Reshaping a nanobody against a flagellar synthesis protein

The target is a flagellar synthesis protein from Oxalobacteraceae, possibly a single domain of it: MDSHEVLSLYESVADITRQMLDAARVGNWEQLAELESRCSTQVAMIKDGEPSAAMTGVVRERKVKIIRKILEDDRQIRDITEPWMARLTTIMNNASNDRNAAQTNPTS

The starting nanobody, numbered sequentially along its chain, is: EVQLVESGGGLVQAGGSLRLSCVASGITADVDVMAWYRQPPGNERDWVATIIPKYLNYADSVKGRFTVSRDNAKNTLYLQMNSLEPEDTATYYCWDPLTEIWGQGTLVTVSS

Here is the predicted structure of the unmutated complex.
Amino acid sequence: MDSHEVLSLYESVADITRQMLDAARVGNWEQLAELESRCSTQVAMIKDGEPSAAMTGVVRERKVKIIRKILEDDRQIRDITEPWMARLTTIMNNASNDRNAAQTNPTS
Amino acid sequence: EVQLVESGGGLVQAGGSLRLSCVASGITADVDVMAWYRQPPGNERDWVATIIPKYLNYADSVKGRFTVSRDNAKNTLYLQMNSLEPEDTATYYCWDPLTEIWGQGTLVTVSS
């Protein structure tokens, strides 16, 4: 896979990641899940071998810039979703404890 | 200064399992975007796996046998290697594409 093909795939991942951030900001969880699936498909196509030998100068700088953009957008997606996931874990733990107590004392 | 330190290598029988660790230290090392490479004795360095936020990509030769995971709190990247074959014998490196820094490597030897 040449450096332009690798760069194009990273650009596609960056674009999809931005769309995921937009979906997360408005709470469109169905679109977020669809975008994750599309992003996974693009990432699976990346065959990024020894890139320093094939990727120099402007192309390398472009790749670094794209990866930093992906990291920044992903961090913002996590800031939106992680508090929600932590709350779900707490709710599930409380529900599990209530279920266990009910089975131990079936009179309730 | 960014450092990557691999560990967990050793001698293992074919069919066995091993978990490698890559601890990233220093400014801006980010285990969310990293890769694993390996260098068999006397050969060129081969790509093994790449992690990008929420997504993992593996070389065909290791799909289904190797799994990358991370612990962001410890800034550590893991490579779980199952069903090891003698052809997996190599020095394993983690690589940071942002700084282009390599770790020192950890040797994995798989005996038949």

All structures and binding outcomes here are computed predictions, with no laboratory measurement behind them.

What happens when the nanobody's Leu56, in the CDR2 loop, changes to Gln? Result: the mutant is inferior to the starting design by the score. An oily side chain becomes a polar one, but neither version docks reliably in the model, so no contact can account for the difference.

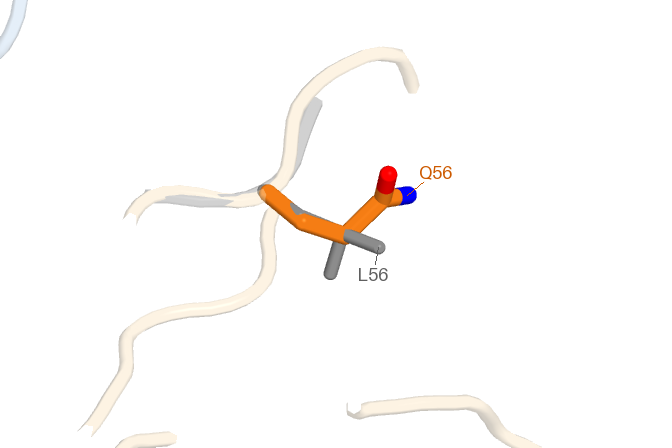
Leu56 to Gln, with the old binder laid onto the new pose, the old side chain gray and the new one orange; target residues, blue in these close-ups, are too distant to appear here. Each close-up shows one of several predicted models, with close polar atoms joined by dashes; some don't hold up in repeat predictions, and the text doesn't count them.

How does the binder fare with Val33 to Ile, in CDR1? Result: predicted affinity falls. Isoleucine keeps valine's branched shape and adds a carbon. The binder's placement remains uncertain, leaving the cause unknown.

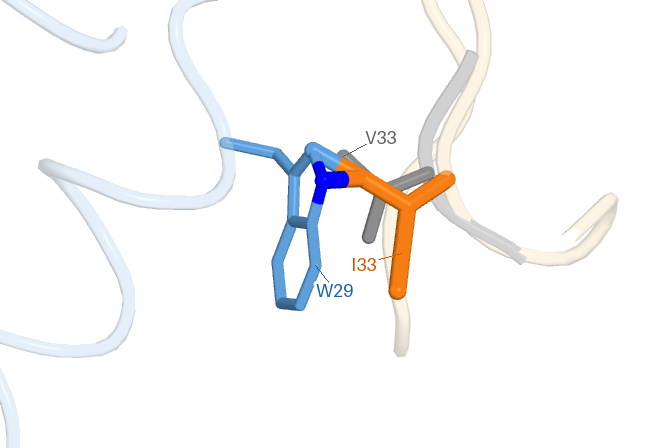
Val33 to Ile near target Trp29, with the old binder laid onto the new pose.

What does Glu100 to Gln do in the binder's CDR3? Result: the modelled interaction gets weaker. The replacement removes a negative charge at nearly constant size, but without a trustworthy complex that charge cannot be tied to any partner.

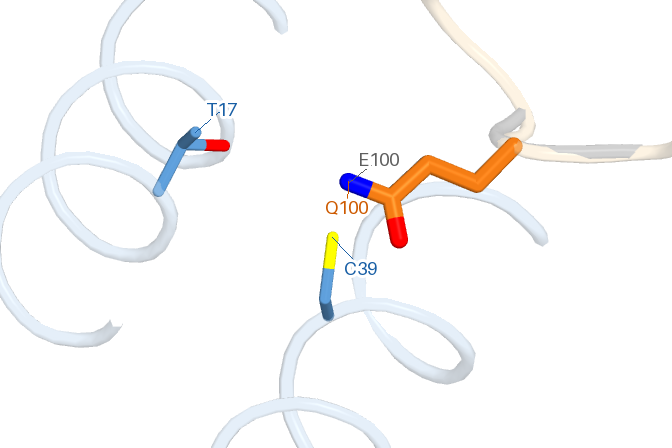
Glu100 to Gln near target Thr17 and Cys39, with the old binder laid onto the new pose.

Back in CDR1, what comes of Val33 to Asp? Result: this mutant is predicted to bind more weakly than the starting design. Its docking is unresolved too. Neither a larger hydrophobic residue nor an acid helps here, and valine stays.

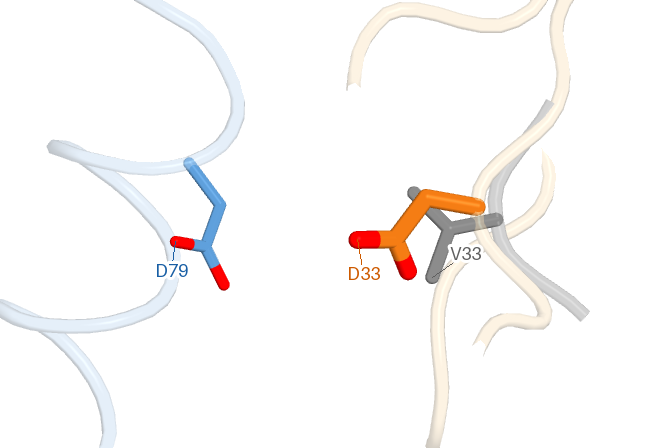
Val33 to Asp near target Asp79, with the old binder laid onto the new pose.

What is the effect of Leu98 to Ile, in CDR3? Result: the modelled interface improves, making this the best design so far. The model now settles on a definite placement, with binder Ile98 resting against Ile67 on a target helix. Isoleucine branches closer to the backbone than leucine, which may suit this hydrophobic surface or steady the loop. Ile98 is carried forward.

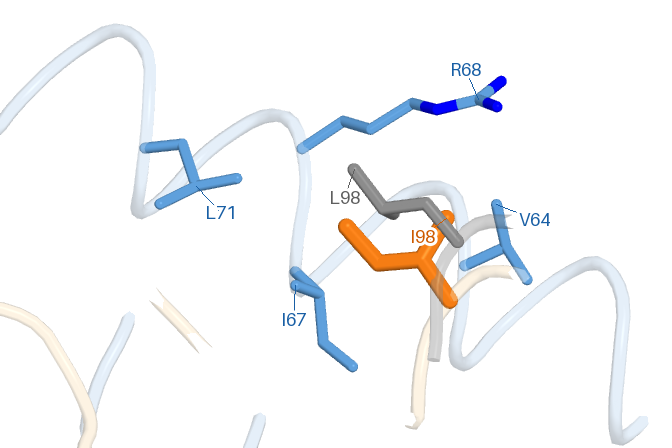
Leu98 to Ile beside target Val64, Ile67, Arg68 and Leu71.

With Ile98 in place, how does Asn57 to Ser in CDR2 turn out? Result: predicted affinity falls sharply. Binder Asn57 hydrogen bonds to the backbone of target Val43, Ala44 and Ile46, where a helix gives way to a loop, and also lies against Val43 and Ala44. With serine, the model can no longer place the binder reliably. The shorter side chain probably cannot reproduce the amide's bonds.

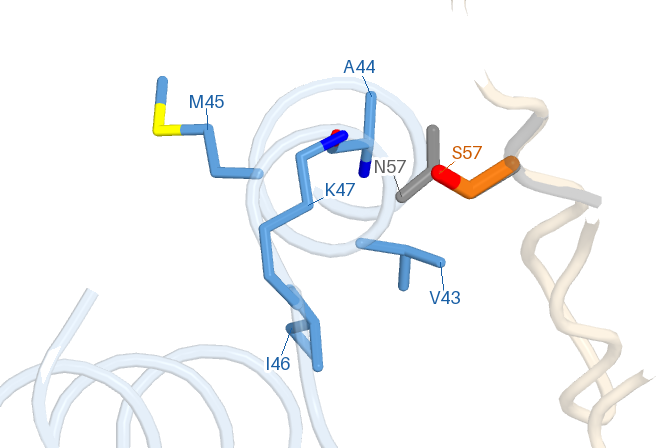
Asn57 to Ser near target Val43, Ala44 and Ile46, with the mutant laid onto the earlier pose.

What about Tyr55 to Arg, in the same binder loop? Result: the mutant is about level with the best design so far by the score. The tyrosine covers target Glu36, Cys39, Ser40 and Val43. Arginine keeps only Cys39 from that patch, but forms a salt bridge with target Asp74, while binder Lys54 gains contact with target Arg78. The gains seem to offset the lost ring contacts, and Tyr55 stays.

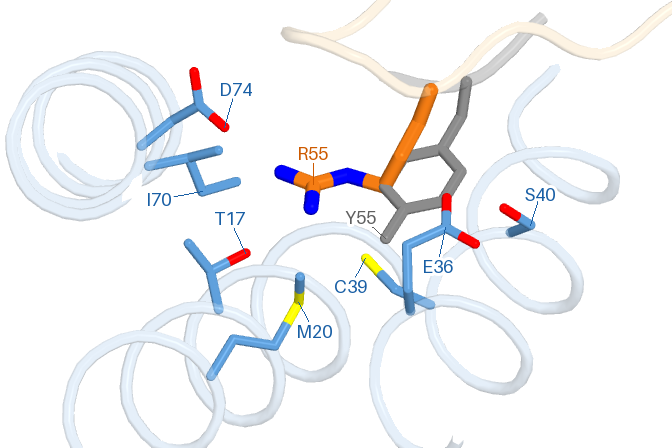
Tyr55 to Arg among target Glu36, Cys39, Ser40 and Asp74.

How does the complex respond to Ile52 to Leu, also in CDR2? Result: the modelled interaction gets much stronger, and this becomes the best design so far. Binder Ile52 touches target Val43, whereas leucine reaches Tyr10 as well, plausibly fitting this hydrophobic spot better.

The whole binder shifts, however. Its Trp95 leaves target Asp48 and Gly49, its Glu100 loses a salt bridge to target Lys63, and its own Lys63 comes near the like-charged target Lys47. With so much moving, the gain cannot be assigned to Tyr10 alone. Leu52 is kept.

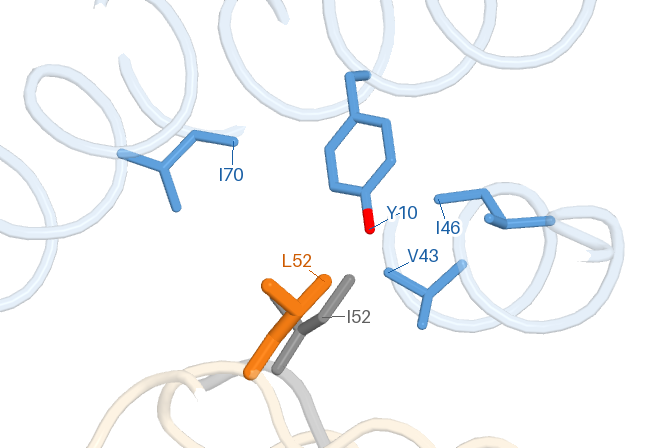
Ile52 to Leu among target Tyr10, Val43, Ile46 and Ile70.

What follows from Asn57 to Asp in this Leu52 design? Result: the modelled interface deteriorates badly. Binder Asn57 here hydrogen bonds to the backbone of target Val43 and Ile46, and with aspartate the docking becomes uncertain. Aspartate is about the same size as asparagine, but its charged side chain cannot donate hydrogen bonds to backbone carbonyls. Taken with the serine mutant, this suggests that both reach and a donor matter.

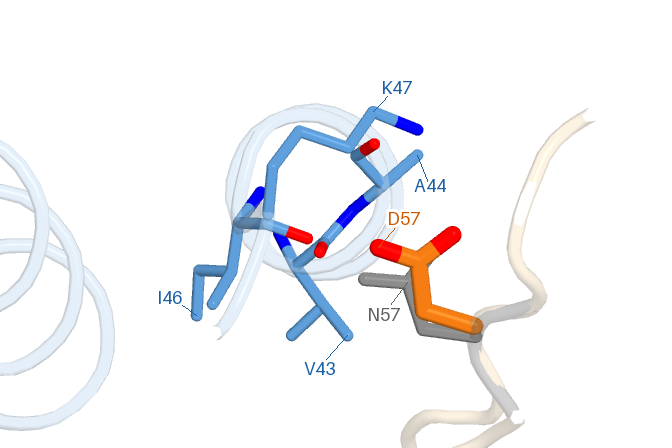
Asn57 to Asp near target Val43, Ala44 and Ile46, with the mutant laid onto the earlier pose.

What does Pro53 to Ala do to the binder's CDR2? Result: the mutant is predicted to bind more tightly, and takes over as the best design so far. Proline touches target Leu71 and Asp74, and alanine only Asp74, but the binder moves again. Its Lys54 gains a salt bridge with target Glu36, its Trp95 returns to Asp48 and Gly49, and the two like-charged lysines part.

In exchange, binder Asp32 loses a salt bridge to target Arg78, and Leu52 leaves Tyr10. A smaller, less rigid residue may let the loop seat more comfortably. Ala53 is carried forward.

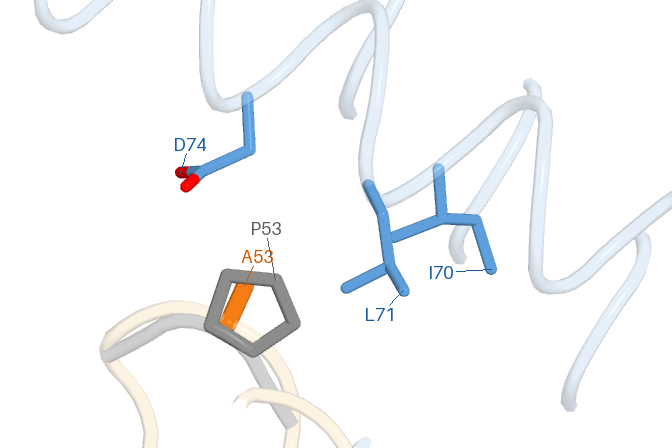
Pro53 to Ala beside target Ile70, Leu71 and Asp74.

How does the binder take Tyr55 to Trp? Result: predicted affinity hardly moves. The larger ring retains tyrosine's contacts with target Cys39, Ser40 and Val43, reaches Met20 and hydrogen bonds to Glu36. Meanwhile, binder Lys54 loses its close packing against Glu36. The position appears to accept several large side chains without rewarding extra contacts, so tyrosine remains.

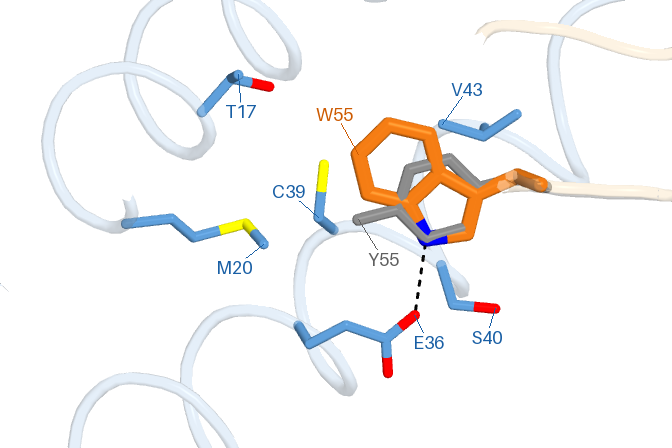
Tyr55 to Trp among target Met20, Glu36, Cys39, Ser40 and Val43.

At the base of CDR3, what comes of Trp95 to Arg? Result: the modelled interaction gets weaker. Binder Trp95 lies against Asp48 and Gly49 in a target loop, while arginine touches only Gly49 and forms no salt bridge with Asp48. Binder Glu100 is no longer close to the like-charged Asp48, but that evidently does not compensate. A broad, flat ring seems the better match for this loop.

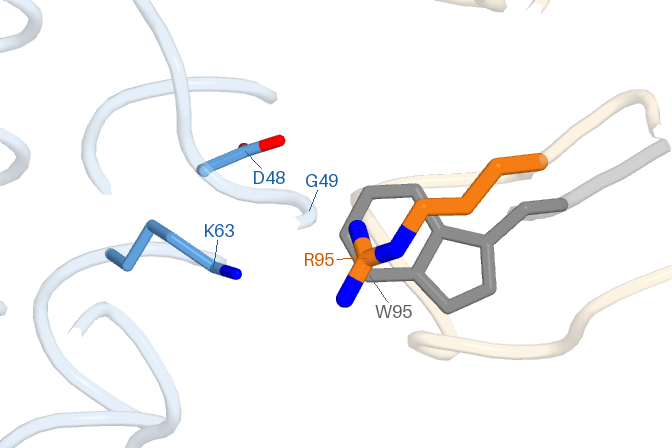
Trp95 to Arg near target Asp48, Gly49 and Lys63.

What changes with Lys54 to Arg, in CDR2? Result: predicted affinity rises, giving a new best design so far. Binder Lys54 already touches target Glu36 and forms a salt bridge with it. Arginine preserves both and adds a salt bridge to Asp74. Its wide, charged tip can engage acids on separate target helices at once, a likely reason for the gain. Arg54 is retained.

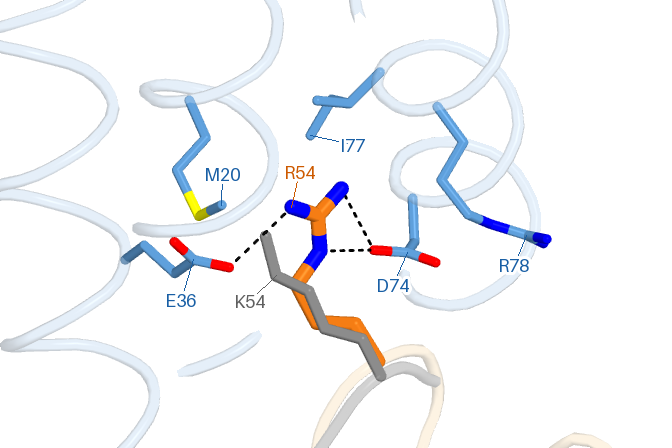
Lys54 to Arg with target Glu36, Asp74 and Arg78 nearby.

Next door to Arg54, how does Ala53 to His fare? Result: the mutant is far inferior by the score. Histidine keeps alanine's contact with target Asp74 and adds a hydrogen bond to it. Elsewhere, binder Tyr37 bonds to the backbone of target Asp48 and binder Asn57 touches Val43, while binder Asp32 loses Leu71. These contacts do not explain so large a drop, though the ring may be too bulky for the site.

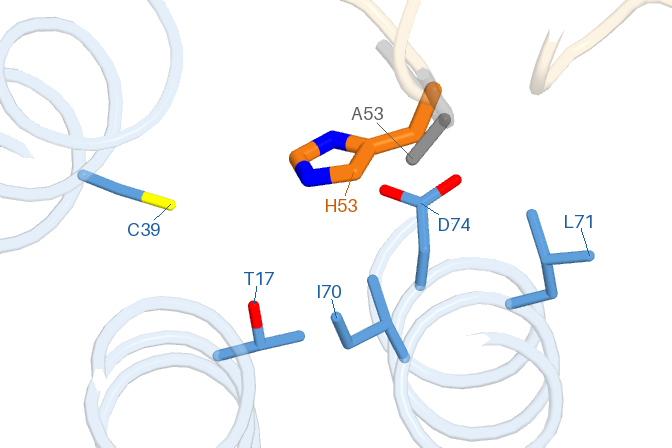
Ala53 to His among target Ile70, Leu71 and Asp74.

What is the outcome of Pro97 to Phe, in CDR3? Result: the modelled interface deteriorates. The backbone of binder Pro97 hydrogen bonds to target Lys63. Phenylalanine loses that bond and leans on Asp48 instead, and binder Asp32 parts from target Leu71. Proline probably holds the loop in a shape that presents its backbone to the lysine.

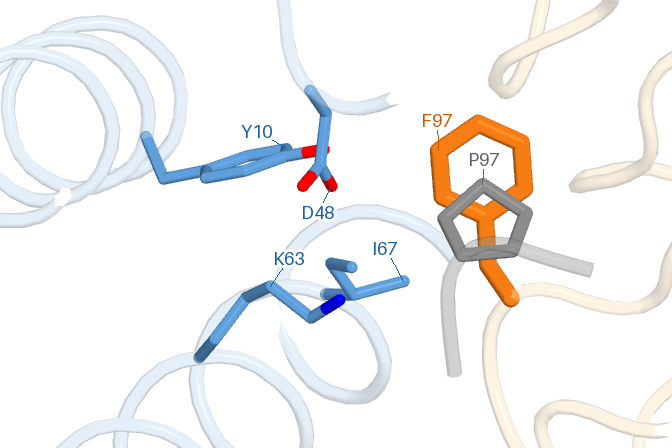
Pro97 to Phe near target Tyr10, Asp48, Lys63 and Ile67.

What happens with Ala53 to Lys in the binder? Result: this mutant is predicted to bind much more weakly. Lysine still touches target Asp74, reaches Ile70 and hydrogen bonds to Thr17, yet makes no salt bridge. Binder Trp102 gains contact with target Gly49, but Arg54 loses its packing against Glu36 and Asp32 leaves Leu71. As with histidine, crowding is a plausible cause, here perhaps compounded by burying an unpaired charge.

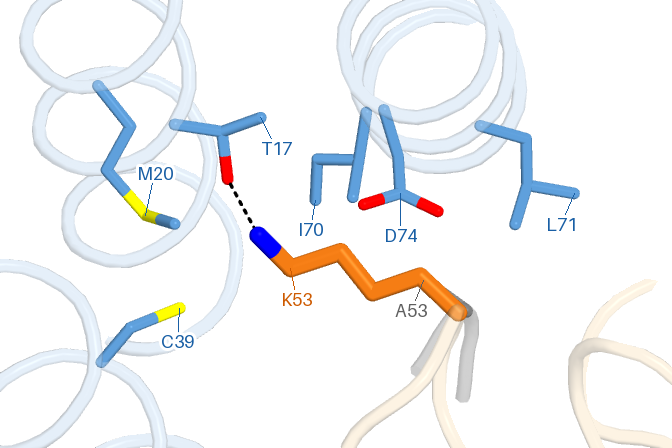
Ala53 to Lys among target Thr17, Ile70, Leu71 and Asp74.

In CDR3, what does Glu100 to Gly do? Result: the modelled interaction is essentially unchanged. Binder Glu100 forms a salt bridge with target Lys63 but also sits near the negative Asp48, so attraction and repulsion may roughly cancel. Glycine makes no lasting contact with the target.

Binder Arg70 also moves away from the like-charged target Arg78, and Asp32 again loses Leu71, which suggests that this loss alone does not explain the drops at positions 53 and 97. Glu100 stays.

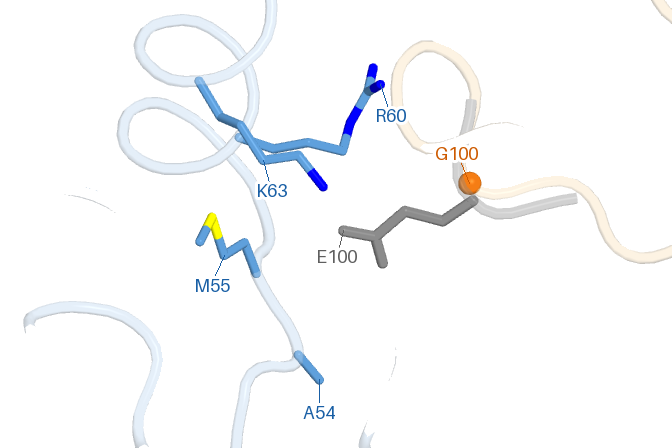
Glu100 to Gly near target Ala54, Met55, Arg60 and Lys63.

How does Leu52 to Arg play out in CDR2? Result: predicted affinity falls steeply. Binder Leu52 rests on target Val43, and with arginine the model finds no dependable placement. A long, charged side chain is probably a poor fit for a hydrophobic spot that accepts isoleucine and prefers leucine.

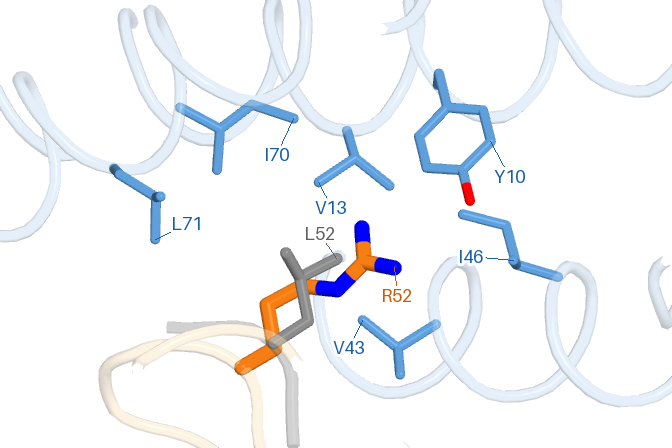
Leu52 to Arg near target Tyr10, Val43, Ile46 and Ile70.

What does the binder make of Arg54 to Leu? Result: the modelled interaction gets far weaker. The salt bridges to target Glu36 and Asp74 disappear. Leucine instead touches Asp74 and Arg78, and its backbone hydrogen bonds to Asp74. Binder Leu52 gains target Ile70, while Ile98 loses Val64. With arginine ahead of lysine and far ahead of leucine, pairing with the target's acids looks like this position's main job.

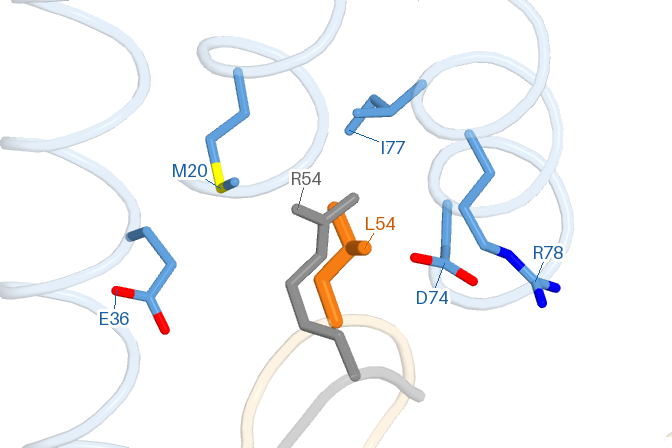
Arg54 to Leu with target Glu36, Asp74 and Arg78 nearby.

The best design overall combines Leu98 to Ile, Ile52 to Leu, Pro53 to Ala and Lys54 to Arg. It is far superior to the starting design by the score, and its interface is predicted with confidence.

Its sequence is: EVQLVESGGGLVQAGGSLRLSCVASGITADVDVMAWYRQPPGNERDWVATILARYLNYADSVKGRFTVSRDNAKNTLYLQMNSLEPEDTATYYCWDPITEIWGQGTLVTVSS

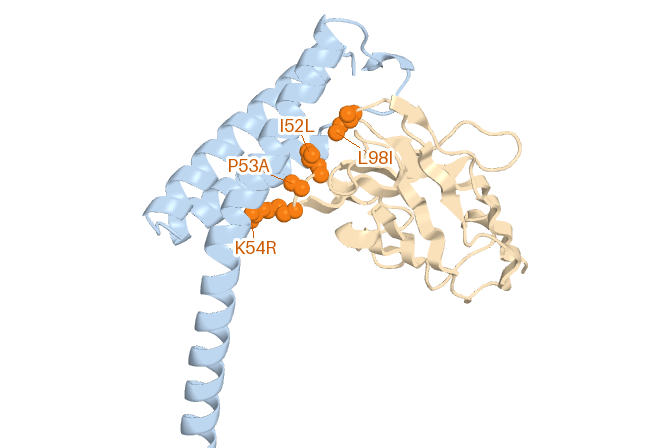
The final complex, with the target pale blue, the binder pale orange and the side chains that differ from the start as orange spheres.

For this target, the predictions favor a closely fitted CDR2. That means leucine at binder position 52 against target Val43, a small alanine at 53 beside Asp74, and arginine at 54 spanning Glu36 and Asp74. Position 57 appears to need asparagine, which touches target Ala44 in the final model and bonds to the nearby backbone in earlier ones. Position 55 is more forgiving, with tyrosine, tryptophan and arginine performing about equally near target Cys39.

In CDR3, the models favor Trp95 against the target's Asp48 and Gly49, Pro97 with its backbone bonded to Lys63, and Ile98 on Val64 and Ile67. The backbone of binder Ile98 and Thr99 also bonds to target Arg60, whereas the Glu100 side chain looks dispensable in the final complex. Binder Val33 adds hydrophobic contact with target Ile67 and Leu71, and framework Tyr37 bonds to the backbone of Gly49.

The predictions argue most strongly against arginine at 52, bulky residues at 53, trading the positive charge at 54 for leucine, and shortening or acidifying Asn57. They also disfavor arginine at 95 and phenylalanine at 97. Extra contacts alone are a poor guide on this surface, where the favored replacements are all modest changes of shape, size or reach.